# Side-chain replacements in a nanobody against a NodB homology domain protein

The starting design is a 118-residue nanobody, modelled with its three CDR loops and one framework residue against loops and helices of a NodB homology domain-containing protein from Bacteria candidate phyla.

Starting design: QVQLVESGGGLVQPGGSLRLSCVDSRSLIADAWSNWYRQAPGKERELVAALSEDDDPGYADSVKGRFTISRDNAKNTVYLQMRDLKPEDTAVYYCNLFTYDEVDDQPWGQGTQVTVSS

Target: MQFLTSWDDGYVLDLKVADLLDRYNTKGTFYICPHAQHSAEMMTEKQIQDLSHRHTIGAHSLSHPHLTLISKERATEEIRGSKQWVEEVTGKPCTMFCYPYGAVNPQIRDLVKESGFTGARTTKDLEFSAPDPFLQPITLQIFPFPYRRRLQLSWKVLDPLGPLRARYLRLQRLKTPHSAMGSWMALAKYLYGYSKETNQPFFHLYGHSREIEMYGMWGELEEFLSYVHKNS

A model of the two together, with the target as the first chain:
Amino acid sequence: MQFLTSWDDGYVLDLKVADLLDRYNTKGTFYICPHAQHSAEMMTEKQIQDLSHRHTIGAHSLSHPHLTLISKERATEEIRGSKQWVEEVTGKPCTMFCYPYGAVNPQIRDLVKESGFTGARTTKDLEFSAPDPFLQPITLQIFPFPYRRRLQLSWKVLDPLGPLRARYLRLQRLKTPHSAMGSWMALAKYLYGYSKETNQPFFHLYGHSREIEMYGMWGELEEFLSYVHKNS
Amino acid sequence: QVQLVESGGGLVQPGGSLRLSCVDSRSLIADAWSNWYRQAPGKERELVAALSEDDDPGYADSVKGRFTISRDNAKNTVYLQMRDLKPEDTAVYYCNLFTYDEVDDQPWGQGTQVTVSS
């Protein structure tokens, strides 16, 4: 059973994730979207190049469009251009893609494959295996669970338990005890134990460093990485 | 086989509004992306609006600001609210649900015709 991690968008806080991963001898894949800007909040090209010596750098399109809502010509430019950009910055082959928003259809999946990637990641969660390497799911996102945080609520203000409700039936199929549904940490530890006990191919932790900062979840990330390290 | 039933189309004047509905017989909309496509005569089918499983909407540039996608999980219904309709919006509109488990097998319904008179 492999423990996998991936982190999206290329924010400078990804370096904090990388330092935590290094502390617990864990590798990550960092998916970079260069048009998301080189502000003080984004990693510089030098920082990305340096990160590529410790972890894997993947492509996340050039400008983070909803790939299924644009022309095939523009989608090709976004997908292939991002591969080229990462390869130029790192000096290494870029083999992994991540679909912005998790948005994919047969044409976009095939386009990613035809562009020379060997795999691509989606946002489908509560999964432990990848039968299609161009539709690789994740197991668990680090995010507020089971309750939405106030900052997540807009038109969803009447649905504070949305994260739990969206996942409840799938969690029941995983025989998740209700006590493990009471916090992100309890769920993370249960799913990790489930993956080991049932000999699953992987457990894949995923997140966005800016959301970890926004929701104050750095402590959960470190505790979980420590837990995995001790129990591997 | 999944059967999605589109309704709410019709003939409308430029600048008018229509609300399209799509009912899912299997109650799967909560676990899936909800999508609205359209196909004008002689053109390829194109995605115009999408709603993720976490209710995050996306729109094609040609309809952004005029169309709104939403859903009602209790009624197993996906909506497309179309405002400020233009002759270029004339097409058959299709809804579809997408899951990562069945990317290659997405059957189409009959659709609903929207005609914007010039």

Numbering is sequential along each chain. Binder residues W33, F98 and Y100 gather around the target's G102–V104 loop, L47 rests on target T68 and L69, and CDR2 meets target W155 and K156. All structures and binding effects here are computed predictions, not measurements. Each mutant is compared with the baseline, the best design so far.

## Mutant 1: Y100->H

Problem: Binder Y100, in CDR3, hydrogen-bonds to the target's G102 backbone and lies against V104, T122 and K124. Is Y100->H predicted to bind worse than the baseline?

Solution: Yes, far worse. No reliable pose emerges. Histidine may be too short to make the same contacts.

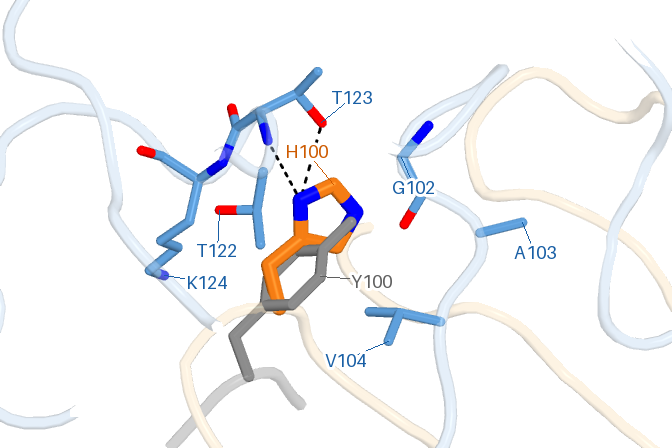
Y100->H, with the old side chain gray, the new one orange, and target G102, V104, T122 and K124 blue. In every panel, a dashed line is a polar contact in that particular model; the description keeps to bonds found in a majority of the models.

## Mutant 2: G58->T

Problem: Binder G58, in CDR2, grazes target H66 and L69. With G58->T as the only difference, would predicted binding stay the same?

Solution: No, it is predicted to fall sharply. The binder cannot be placed with confidence, perhaps because a branched side chain crowds this spot.

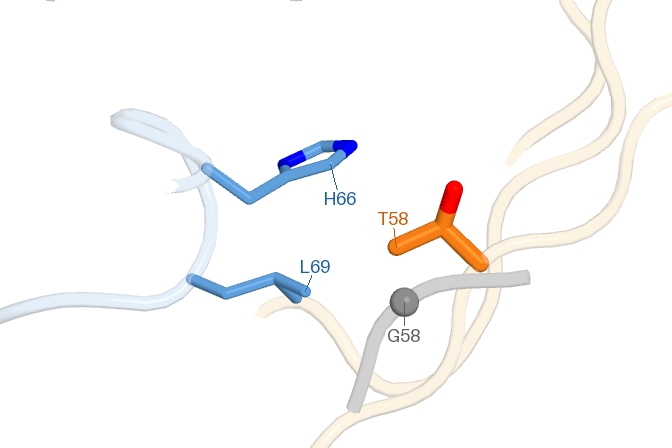
G58->T beside target H66 and L69.

## Mutant 3: V103->P

Problem: Binder V103, in CDR3, rests on target P106 and L135. Is V103->P expected to hurt binding?

Solution: No, it is predicted to help, and this mutant becomes the baseline. P103 keeps the L135 contact and binder Q106 takes over at target P106, while binder D55 leaves target W155. Proline may stiffen the loop in a useful shape.

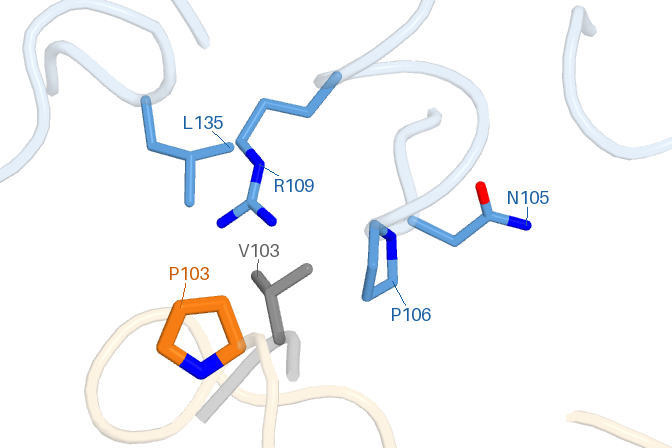
V103->P with target P106, R109 and L135.

## Mutant 4: D31->E

Problem: Binder D31, in CDR1, only brushes target K124. What does D31->E do to predicted affinity?

Solution: It raises it, and the replacement joins the baseline. E31 forms a salt bridge with target R173, probably because glutamate's extra carbon brings the charge within reach.

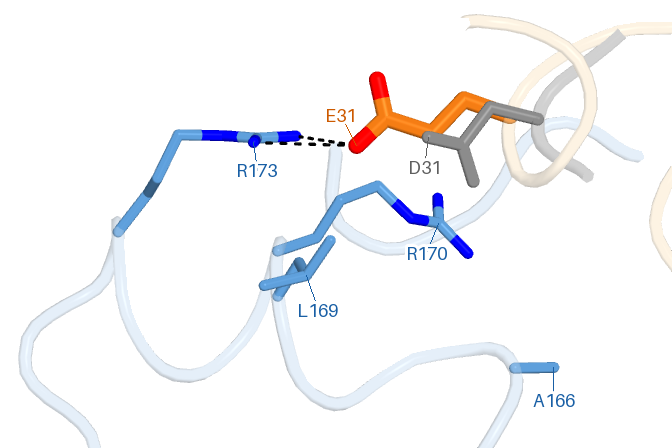
D31->E with target L169, R170 and R173.

## Mutant 5: D55->E

Problem: In the current baseline, binder D55 of CDR2 again lies against target W155. Would D55->E disrupt modelled binding?

Solution: No, predicted binding is about the same, and the baseline stands. E55 has no lasting target contact, suggesting that this position contributes little.

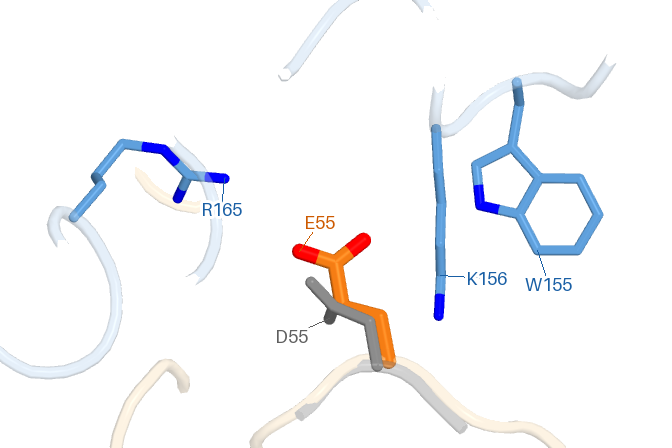
D55->E near target W155, K156 and R165.

## Mutant 6: D104->K

Problem: Binder D104, in CDR3, forms a salt bridge with target R109. Is D104->K predicted to bind worse than the baseline?

Solution: Yes, worse. K104 merely skims target P106, although binder D105 gains a hydrogen bond to target Q107. The likely cost is the lost bridge, since lysine cannot pair with a positive arginine.

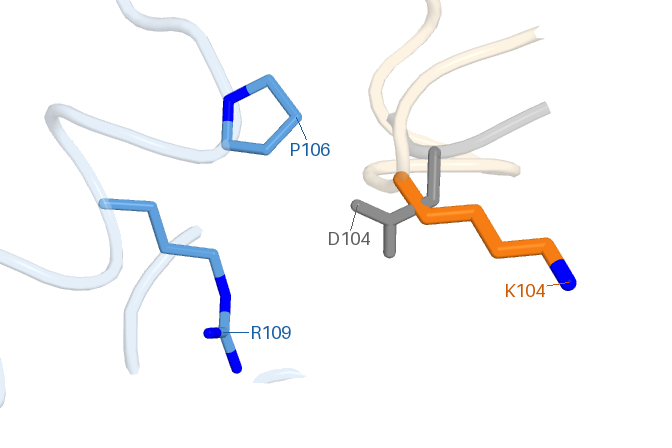
D104->K with target P106 and R109.

## Mutant 7: Y100->H

Problem: With E31 and P103 in place, binder Y100 still bonds to target G102 and contacts V104, T122 and K124. Would Y100->H alone leave predicted binding unchanged?

Solution: No, a steep drop is predicted, again without a dependable pose. The two retained replacements apparently cannot make up for the tyrosine.

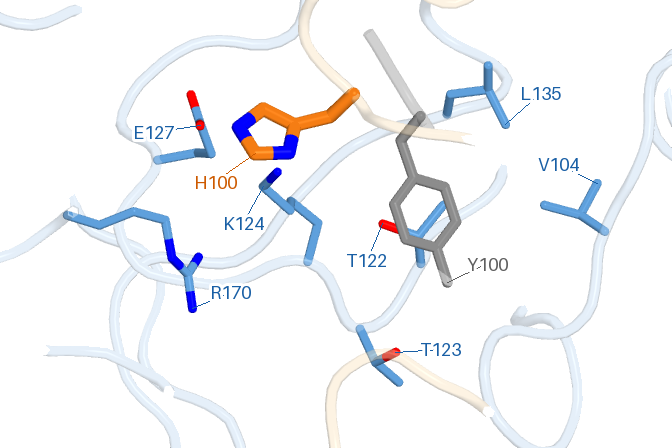
Y100->H laid onto the earlier design's pose, with target V104, T122 and K124.

## Mutant 8: D56->G

Problem: In the baseline, binder D56 of CDR2 makes a salt bridge with target K156. Is D56->G expected to hurt binding?

Solution: Yes, it is predicted to hurt badly. G56 only grazes target W155, while binder E53 and D55 gain contacts with target A166 and Y101, respectively. Glycine removes the charge pair and may also loosen the loop.

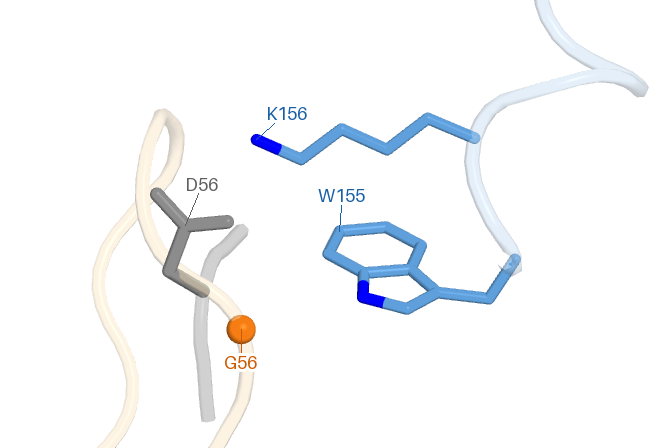
D56->G beside target W155 and K156.

## Mutant 9: W33->M

Problem: Binder W33, in CDR1, lies over target G102 and A103. What does W33->M do to computed affinity?

Solution: It lowers it greatly. M33 makes only glancing contact with target G102 and V104. A thin, flexible chain probably cannot cover this loop as a broad, flat ring does.

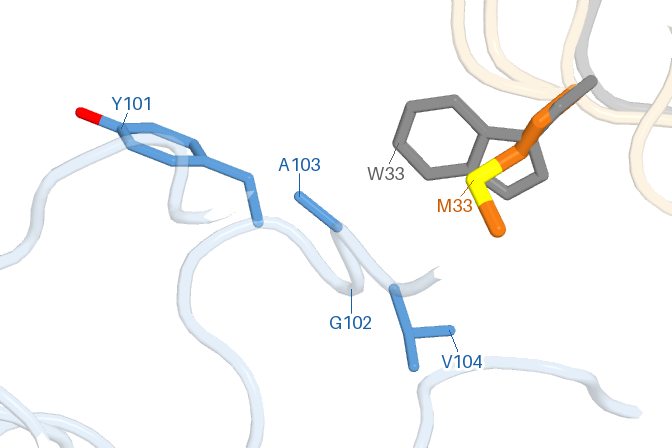
W33->M with target Y101, G102, A103 and V104.

## Mutant 10: D55->A, G58->T and Y100->N

Problem: Binder D55 contacts target W155, G58 brushes target H66 and L69, and Y100 engages target G102, V104, T122 and K124. Would D55->A, G58->T and Y100->N together disrupt modelled binding?

Solution: Yes, severe disruption is predicted, with no trustworthy pose. Earlier mutants cast suspicion on positions 58 and 100, but the three effects cannot be separated here.

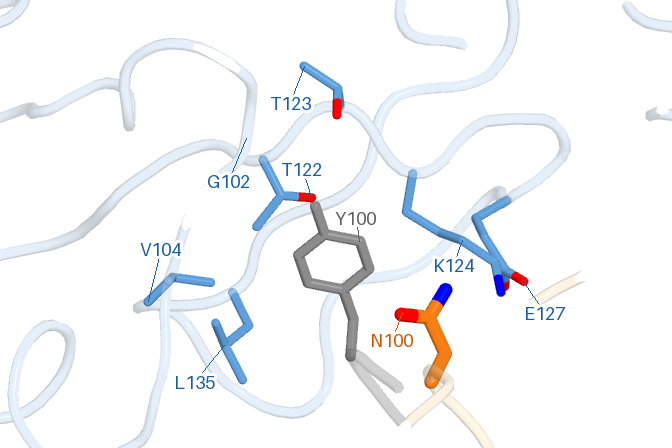
Y100->N laid onto the earlier design's pose, with target G102, V104, T122 and K124.

## Mutant 11: E31->P

Problem: Binder E31, in CDR1, pairs with target R173. Is E31->P expected to bind worse than the baseline?

Solution: Yes, worse. P31 holds no stable target contact. Binder W33 gains a hydrogen bond to the target's G102 backbone, which seems insufficient to offset the lost salt bridge.

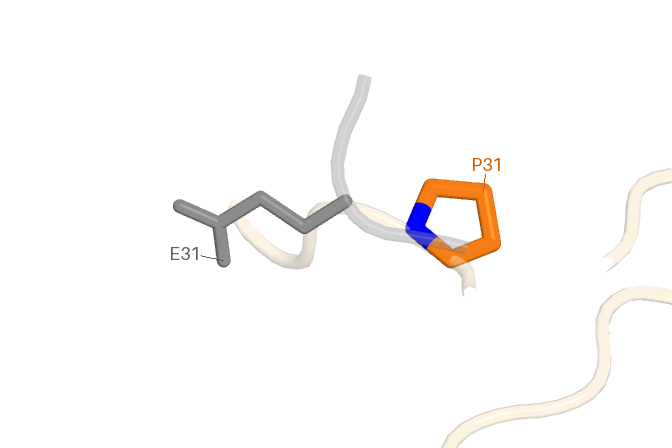
E31->P, with the old binder laid onto the new pose and no target residue near enough to draw.

## Mutant 12: Y100->L

Problem: Binder Y100 combines its hydrogen bond to target G102 with packing against V104, T122 and K124. If Y100->L were the only change, would predicted binding hold?

Solution: No, it is predicted to decrease greatly, and no convincing pose is found. Leucine lacks both ring and hydroxyl, so hydrophobic bulk alone appears inadequate.

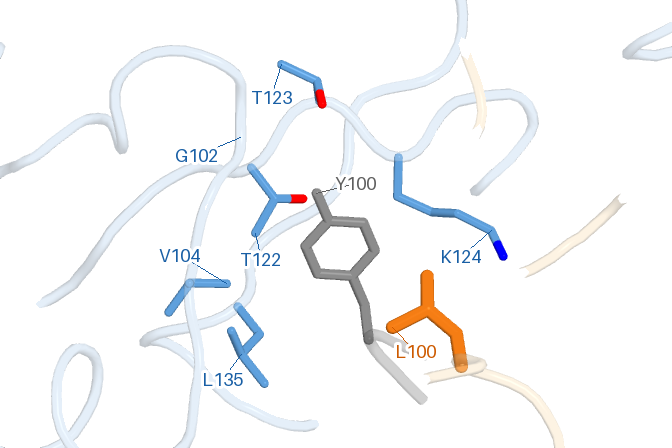
Y100->L laid onto the earlier design's pose, with target G102, V104, T122 and K124.

## Mutant 13: G58->A, T99->D and D101->S

Problem: Binder G58 skims target H66 and L69. In CDR3, T99 has no regular target partner, and D101 sits near the like-charged target E127. Are G58->A, T99->D and D101->S together expected to hurt binding?

Solution: No, they are predicted to help, and all three enter the baseline. A58 settles against target H66, while D99 and S101 make no persistent target contact. A methyl group may fit where threonine does not, and serine may relieve repulsion, but no single replacement can be credited.

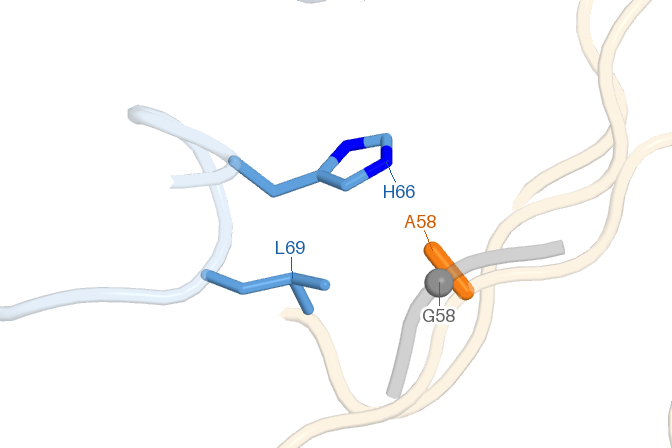
G58->A beside target H66 and L69.

## Mutant 14: Y100->H

Problem: In this baseline, binder Y100 retains its bond to target G102 and its contacts with V104, T122 and K124. What does Y100->H do to predicted affinity here?

Solution: It lowers it, though less drastically than before, and tyrosine stays. H100 hydrogen-bonds to target T122 and rests against T122 and K124. Losing the G102 and V104 contacts probably explains the shortfall, despite a new contact between binder F98 and target L135.

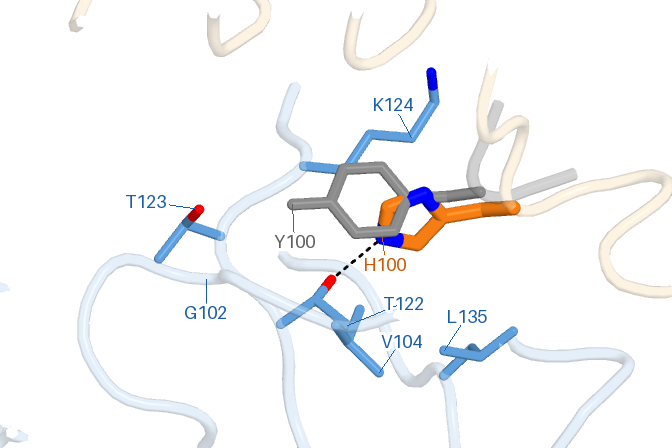
Y100->H with target G102, V104, T122, K124 and L135.

## What this target wants from a binder

The best design is mutant 13, predicted to bind far better than the start. It carries D31->E, G58->A, T99->D, D101->S and V103->P.

Final design: QVQLVESGGGLVQPGGSLRLSCVDSRSLIAEAWSNWYRQAPGKERELVAALSEDDDPAYADSVKGRFTISRDNAKNTVYLQMRDLKPEDTAVYYCNLFDYSEPDDQPWGQGTQVTVSS

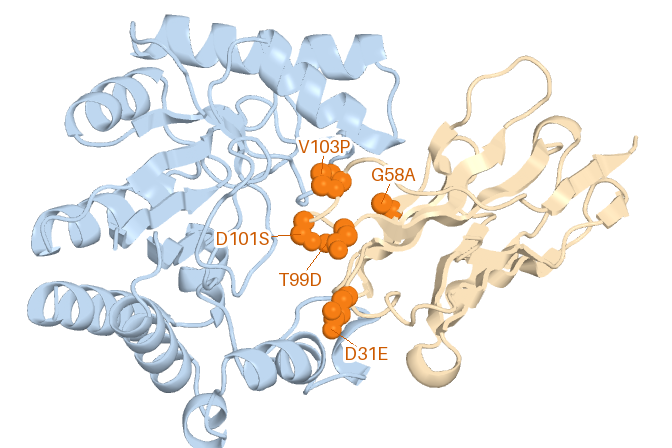
The final complex, with the target pale blue, the binder pale orange, and side chains that differ from the start as orange spheres.

The predictions favor large aromatics against the target's G102–V104 loop: tryptophan at binder position 33, and tyrosine at 100 with its hydrogen bond to the backbone. Binder L47, P57 and F98 add packing, though none was varied.

Around this core, they favor acidic binder residues facing the target's positive charges: E31 with R173, D56 with K156, and D104 with R109. Binder D54, also untested, pairs with target R167. Proline suits binder position 103, and A58, D99 and S101 are favored as a set.

The predictions argue against histidine or leucine at binder position 100, methionine at 33, threonine at 58, and giving up the salt bridges at 31, 56 or 104.